Substitutions in a nanobody directed at a bacterial DUF5659 protein

The target was a bacterial DUF5659 domain-containing protein, or possibly one domain of it.

Target sequence: MKKPLAFHDIYCVAFADLKGIPIKLTREGNRVIFLLPDEPNTYRVLGEFNNNPSLPLLDFVTHLKKIRAQMIALRG

Starting nanobody, numbered sequentially like the target: QVQLQESGGGLVQAGGSLRLSCAASGNTFSIDSTGWYRQAPGKEREFVAAIYSNGVPVYADSVKGRFTISRDNAKNTVYLQMNSLKPEDTAVYYCASNFRTYWGQGTQVTVSS

Backbone model:
């Protein structure tokens, strides 16, 4: 299994979560790191994010709140 | 947090080449991706290319095969090699990190026919 792609940016991660990419969180010191699978579908979704996509705004906000809550719960 | 400084823009004739550089400083540990966007007068800023922290690049369709993005981790610098330049590539080129979170000041690229 390839090493997961590590991200710090919650906004691209929330978009990936909305698109069904499995997101894992881990601590590195006092920071939380987001881990995405190093797979073609991940890069397709990240490419969509680069192109400033249209999406249901409140669905995105829901996923952002979910990821933020998980991050806060893990940070310590 | 992260400061970005572009360089390498200028005036070049169609068919020519330029290499843009984007030097990052500050909290560079948190950079997930670095990329280039461009904006021509009267148009919206558009995505050109990006490179993720693991070295995987991505390109807009309009530049595939002509532009190459690369990274020198020792210098915290990302490069955009632009070949086979066309007048429609004329724009201010902006370096941005973490998609659209941190921005440089921009560098002008002008391609004359």
């Amino acid at each position: 299994m390839k090493k997961p792609l590590a991200f710090h940016d919650i906004y691209c991660v929330a978009f990936a979560d909305l698109k069904g990419i499995p997101i894992k969180l881990t601590r590195e010191g006092n920071r939380v790191i987001f881990l995405l699978p190093d797979e073609p579908n991940t890069y397709r979704v990240l490419g969509e994010f680069n192109n400033n996509p249209s999406l249901p705004l409140l669905d995105f906000v829901t996923h952002l709140k979910k990821i933020r809550a998980q991050m806060i719960a893990l940070r310590g | 947090q992260v400061q970005l400084q572009e360089s390498g823009g200028g005036l070049v004739q169609a068919g020519g080449s330029l290499r843009l550089s984007c030097a990052a400083s500050g909290n560079t540990f948190s950079i997930d991706s670095t990329g280039w966007y461009r904006q021509a007068p009267g148009k919206e800023r558009e995505f050109v290319a990006a490179i993720y922290s693991n070295g995987v690049p991505v390109y807009a369709d309009s530049v595939k095969g002509r532009f190459t993005i690369s990274r020198d981790n020792a210098k915290n610098t990302v490069y955009l090699q632009m070949n086979s330049l066309k007048p429609e590539d004329t724009a201010v080129y902006y370096c941005a990190s973490n998609f659209r979170t941190y921005w440089g000041q921009g560098t002008q690229v002008t391609v004359s026919s």

Every structure here was modelled, and whether a substitution strengthened, weakened or preserved binding was computed rather than measured.

Mutant 1. The predicted verdict on Val58 to Gln with Arg100 to Asn was improved binding. In the binder's CDR2, Val58 had only grazed the target's Asn50. The longer, polar glutamine hydrogen-bonded both to that residue and to the backbone of the target's Tyr43. In CDR3, Arg100 had brushed the target's Asn50 and Asn52, whereas asparagine made no lasting contact. The new bonds seemed the likelier source of the gain, and both substitutions were carried forward in the best design so far, which we will call the parent.

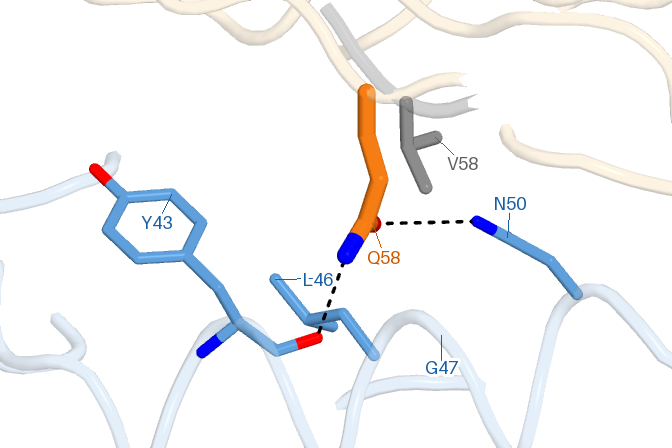
Val58 to Gln near the target's Tyr43, Leu46, Gly47 and Asn50, with the old side chain gray, the new one orange and target residues blue. The close-ups each come from a single predicted structure, whose polar contacts are dashed; the description keeps to bonds found in a majority of the models.

Mutant 2. When we introduced Ser33 to Thr and Asn54 to Asp, what we saw was far looser predicted binding. No reliable pose emerged. In the parent, Ser33 of CDR1 had skimmed the target's Phe7, while Asn54 of CDR2 lay against the target's Leu5 and hydrogen-bonded to its Asp38 and Tyr43. Aspartate lacks the amide's hydrogen-bond donor and would put a negative charge beside Asp38, a plausible cause of the loss.

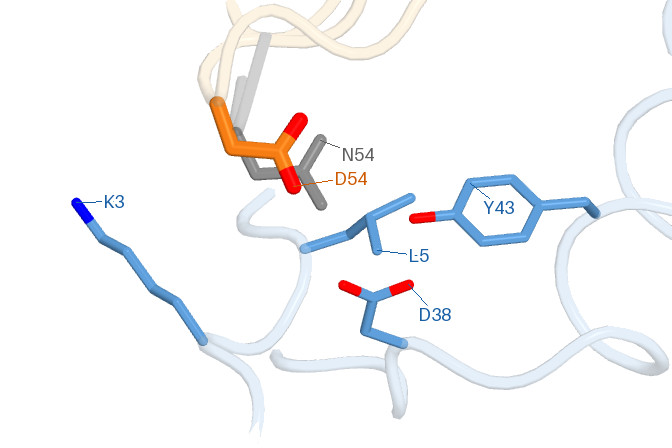
Asn54 to Asp, laid onto the parent's pose, near the target's Leu5, Asp38 and Tyr43.

Mutant 3. What Asp32 to Ser, Ser33 to Leu and Val56 to Ala did to predicted binding was reduce it sharply. Asp32, in CDR1, had hydrogen-bonded to both the backbone and the side chain of the target's His8. Serine bonded to the target backbone at Ala6 and His8 and rested on Phe7, but missed the histidine ring. Leu33 made only glancing contacts, and Ala56, like the valine before it, lay against the target's Tyr43. The binder's Phe99 also came off the target's Phe7, so both polar and aromatic contacts may have suffered.

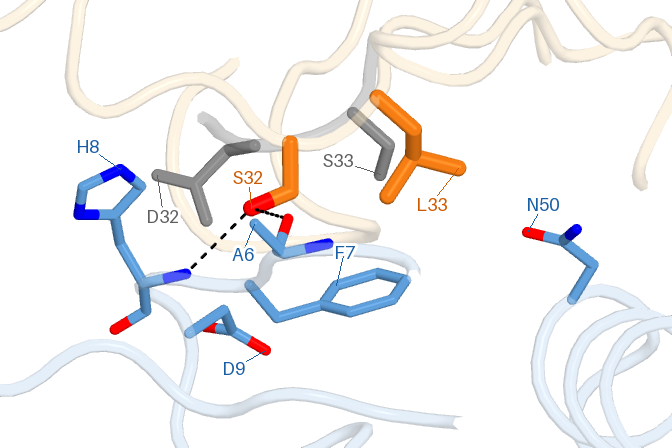
Asp32 to Ser and Ser33 to Leu near the target's Ala6, Phe7, His8 and Asn50.

Mutant 4. Following Asp32 to Asn and Ser53 to Ile, the modelled complex showed severely impaired binding. It could not be placed with confidence. Asparagine keeps aspartate's shape but drops the charge, which may matter beside the target's His8. Ser53, in CDR2, had hydrogen-bonded to the backbone of Ala6 on a target strand, something the bulkier isoleucine side chain cannot do.

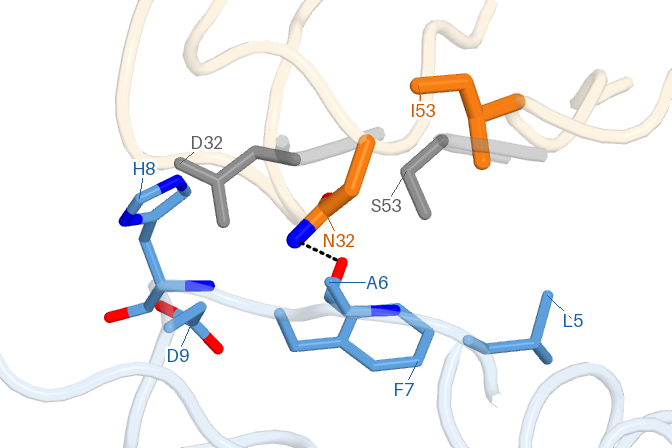
Asp32 to Asn and Ser53 to Ile near the target's Ala6, Phe7 and His8.

Mutant 5. Relative to the parent, Asp32 to Asn, Val56 to Leu and Phe99 to Ile seemed to disfavor complex formation in the model. The binder shifted, and Asn32 left the target's His8 for its Leu5 and Ala6. Leu56 lost the valine's contact with the target's Tyr43. In CDR3, Phe99 had covered the target's Phe7, Cys12 and Phe49; isoleucine kept the last two and added Leu46, but gave up Phe7. Greasiness alone, it appeared, might not replace a broad aromatic ring.

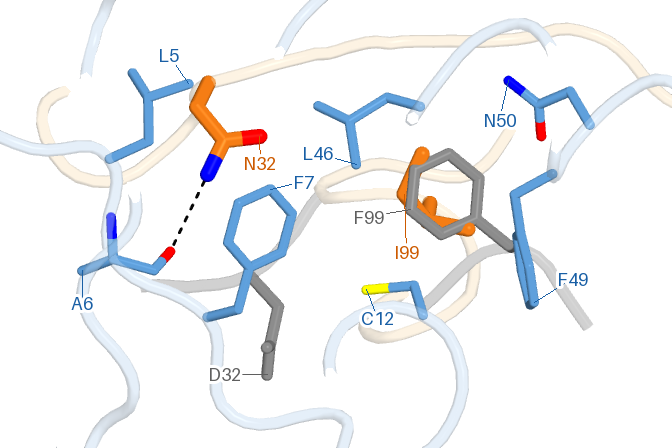
Phe99 to Ile and Asp32 to Asn near the target's Leu5, Ala6, Phe7, Cys12 and Phe49.

Mutant 6. The computed verdict on Asp32 to His with Asn98 to His was greatly reduced binding. There was no dependable pose to inspect. Asn98, in CDR3, had only brushed the target's Asp9, so the more obvious suspect was position 32, where a bulky ring replaced the carboxylate that had held the target's His8.

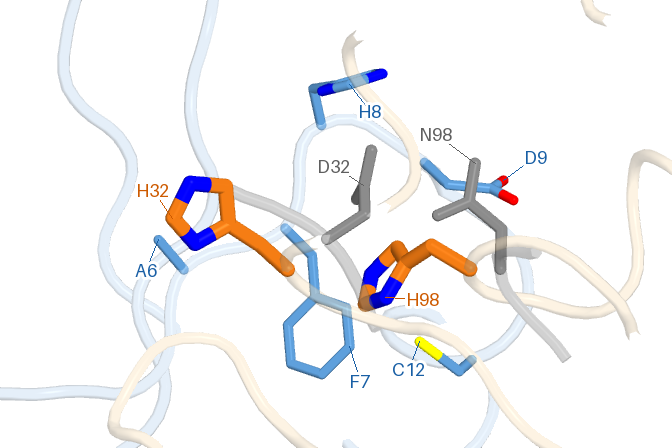
Asp32 to His and Asn98 to His, laid onto the parent's pose, near the target's His8 and Asp9.

Mutant 7. With Asp32 to Tyr and Phe99 to Asn, we saw much looser predicted binding. The model settled on no convincing arrangement. The pair removed the aspartate facing the target's His8 and swapped the ring covering its Phe7, Cys12 and Phe49 for a small polar amide. Either could have been costly.

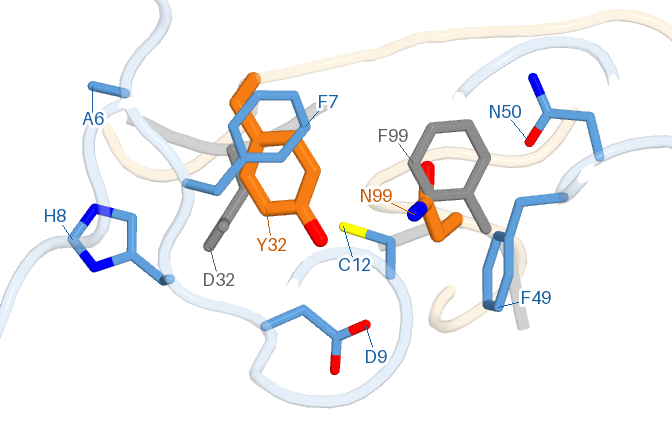
Phe99 to Asn and Asp32 to Tyr near the target's Phe7, His8, Cys12 and Phe49.

Mutant 8. What Asp32 to His and Tyr52 to Thr did to computed binding was cut it steeply. Again the pose was uncertain. Tyr52, in CDR2, had lain across the target's Leu5, Tyr43 and Leu46 and hydrogen-bonded to its Asn50. Threonine is probably too short to span that surface, though the simultaneous loss of Asp32 kept us from assigning blame.

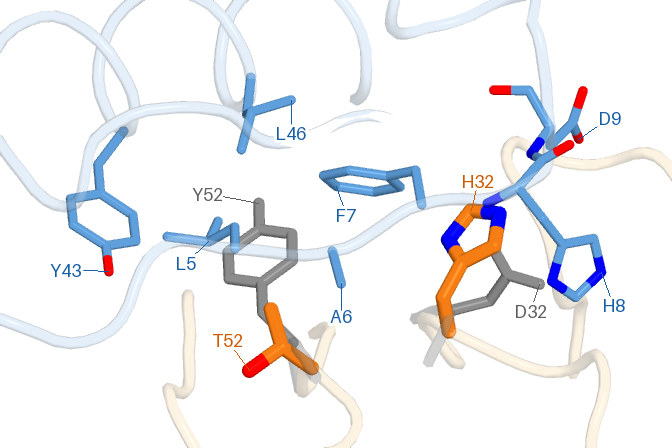
Asp32 to His and Tyr52 to Thr, laid onto the parent's pose, near the target's Leu5, His8, Tyr43 and Leu46.

Mutant 9. Following Phe29 to Leu and Ser33 to Glu, both in CDR1, the complex showed improved predicted binding. Phe29 had made no stable contact, and leucine just reached the target's His8. Glutamate traded serine's light touch on the target's Phe7 for a hydrogen bond to its Asn50. The binder's Tyr37 also bonded to Asn50, and the backbone of its Ser30 to His8, while its Tyr52 and Ser53 lost their bonds. The exchange was apparently worthwhile, and this mutant became the parent.

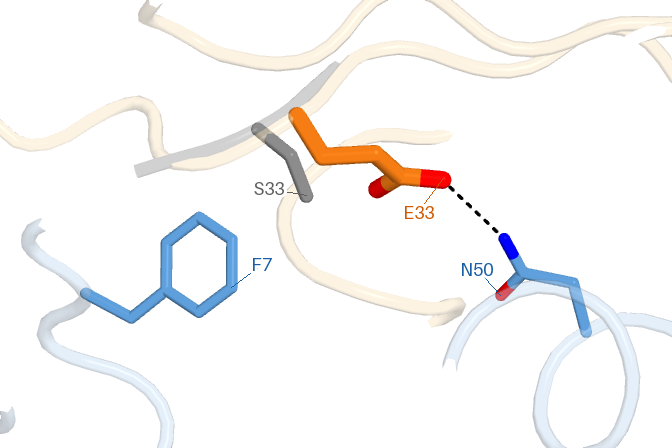
Ser33 to Glu near the target's Phe7 and Asn50.

Mutant 10. Relative to the new parent, Ser30 to Glu, Thr34 to Ile and Asn100 to Arg seemed to leave predicted complex formation unaffected. Glu30 kept the backbone bond to the target's His8 and added a salt bridge to its Arg31. Position 34 stayed clear of the target, and Arg100 bonded to the backbone of the target's Asn50. The binder's Tyr52 and Gln58 gained bonds to Asn50 as its Glu33 and Tyr37 lost theirs. Gains and losses may have cancelled, and the parent stayed.

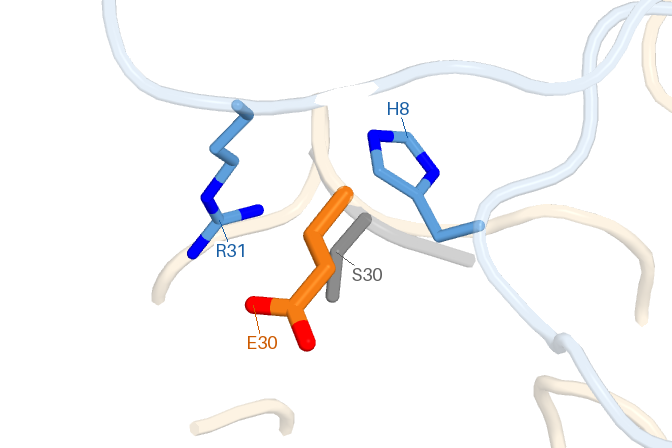
Ser30 to Glu near the target's His8 and Arg31.

Mutant 11. The predicted verdict on Ser30 to Met with Asp32 to Tyr was much reduced binding. Met30 lost the backbone bond to the target's His8. Tyr32 lay against the target's Phe7, His8 and Asp9 and kept the aspartate's bond to the Asp9 backbone, but made neither of its bonds to His8. Covering this loop was apparently a poor substitute for hydrogen-bonding to it.

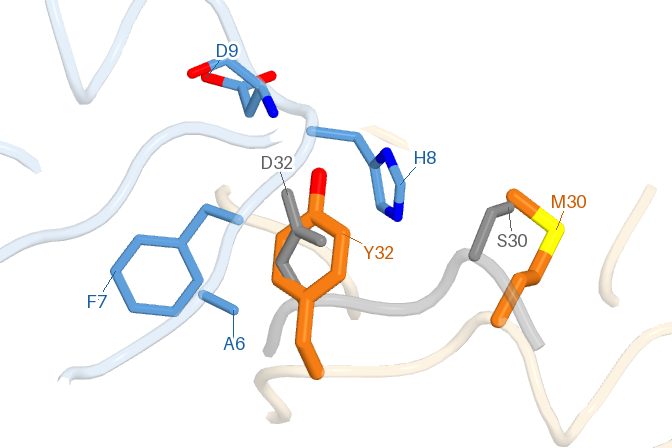
Asp32 to Tyr and Ser30 to Met near the target's Phe7, His8 and Asp9.

Mutant 12. When we introduced Asn98 to His and Asn100 to Ser, modelled binding became far looser. Locally little changed: His98 grazed the target's Asp9 as before, and Ser100 lost only a faint contact with its Asn50. Those contacts did not explain so large a drop. The effect may have been indirect, since the binder's Ser30 and Asp32 each lost a bond to the target's His8.

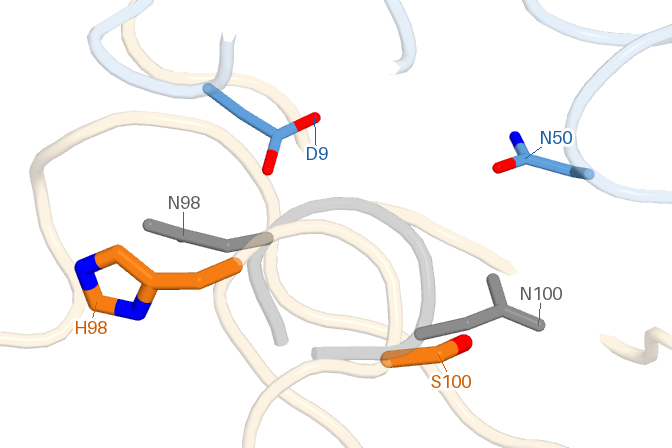
Asn98 to His and Asn100 to Ser near the target's Asp9 and Asn50.

Mutant 13. What Thr34 to Ile, Phe99 to Trp and Asn100 to Arg did to predicted binding was improve it. Tryptophan kept the phenylalanine's packing against the target's Phe7, Asp9, Cys12 and Phe49, gave up Leu46, and added a hydrogen bond to Asn50, as its ring NH allows. Ile34 remained out of contact, and Arg100 only brushed the target. The binder's Tyr52 regained its bond to Asn50, while its Ser30, Glu33 and Tyr37 lost their bonds. The substitutions at 34 and 100 had also been in the neutral mutant 10, which pointed to tryptophan without isolating it. All three were carried forward.

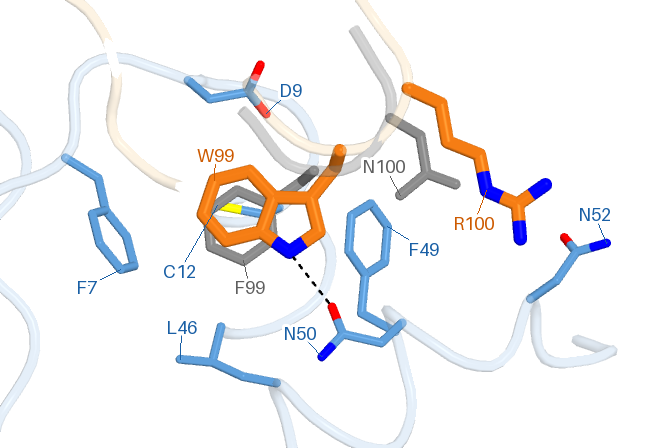
Phe99 to Trp and Asn100 to Arg near the target's Phe7, Cys12, Phe49 and Asn50.

Mutant 14. Following Leu29 to Ile and Tyr52 to Phe, the complex showed badly impaired predicted binding. Ile29 skimmed the target's His8 much as leucine had. Phe52 still lay on the target's Tyr43 and Leu46 but, lacking a hydroxyl, could not bond to its Asn50, and the binder's Gln58 stopped packing against Tyr43. The hydroxyl was the likelier cause, although mutant 9 had managed without that bond when other residues engaged Asn50.

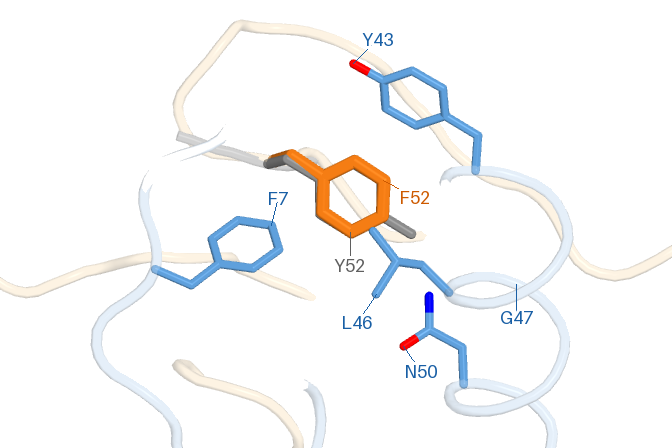
Tyr52 to Phe near the target's Tyr43, Leu46 and Asn50.

Mutant 15. Relative to the parent, Tyr52 to Pro and Trp99 to Glu seemed to disfavor complex formation strongly in the model. No trustworthy pose was found. Both rings that had bonded to the target's Asn50 were gone. Proline could hardly cover the target's Tyr43 and Leu46, and glutamate would bring a negative charge onto a largely hydrophobic patch beside its Asp9.

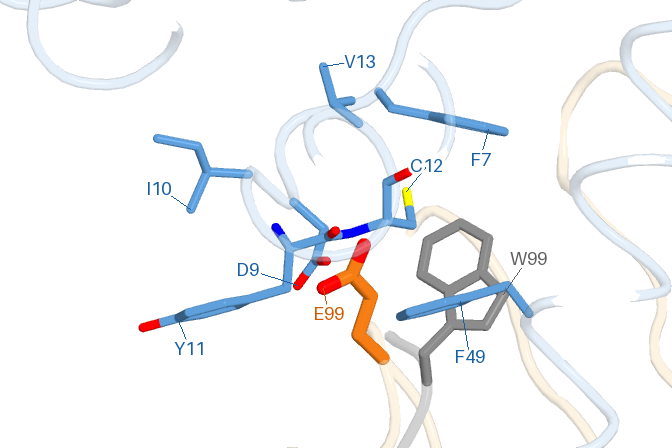
Trp99 to Glu, laid onto the parent's pose, near the target's Phe7, Asp9, Cys12 and Phe49.

Mutant 16. The computed verdict on Asp32 to Pro, Ala50 to Lys and Ser53 to Asp was sharply reduced binding. Pro32 merely rested on the target's Asp9, without the aspartate's hydrogen bonds. The binder's Lys50 bonded to the target's Asn50, which alanine had only grazed, and Asp53 bonded to the target's His8. But the pose moved, taking the binder's Tyr52 from the target's Tyr43 and Leu46 to its Phe7 and Cys12. The new bonds apparently could not repay that disruption.

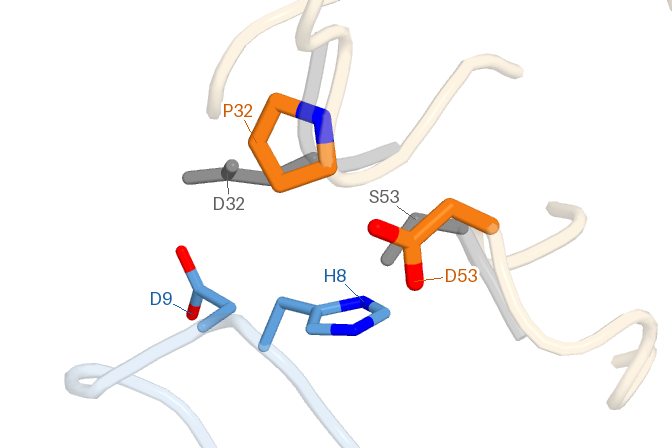
Asp32 to Pro and Ser53 to Asp, with the parent laid onto the new pose, near the target's His8 and Asp9.

The best design overall was mutant 13, with a confidently modelled interface and far better predicted binding than the start. It carried Leu29, Glu33, Ile34, Gln58 and Trp99, with position 100 back at its original arginine.

Final sequence: QVQLQESGGGLVQAGGSLRLSCAASGNTLSIDEIGWYRQAPGKEREFVAAIYSNGVPQYADSVKGRFTISRDNAKNTVYLQMNSLKPEDTAVYYCASNWRTYWGQGTQVTVSS

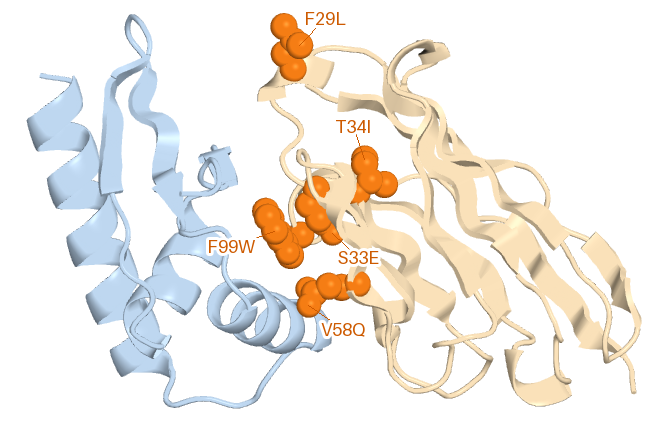
The whole final complex, with the target pale blue, the binder pale orange and the side chains that differ from the start as orange spheres.

So what did this target want? The predictions favored a binder with aspartate at 32, hydrogen-bonding to the target's His8 and Asp9 loop, and a large aromatic at 99, preferably tryptophan, covering the target's Phe7, Cys12 and Phe49 while bonding to Asn50. Against the helical surface at the target's Tyr43 and Leu46, they favored tyrosine at binder position 52, its hydroxyl also reaching Asn50. Around it, Asn54 bonded to the target's Tyr43, Val56 packed against that ring, and Gln58 reached the target backbone at Tyr43 and Gly47. The framework's Phe47 rested on the target's Asn50 and Asn51.

The predictions argued against replacing the binder's Asp32, Tyr52 or Asn98, putting a smaller or charged side chain at 99, or placing an acid at 54 beside the target's Asp38. Since every mutant combined substitutions, each of these preferences remained an inference.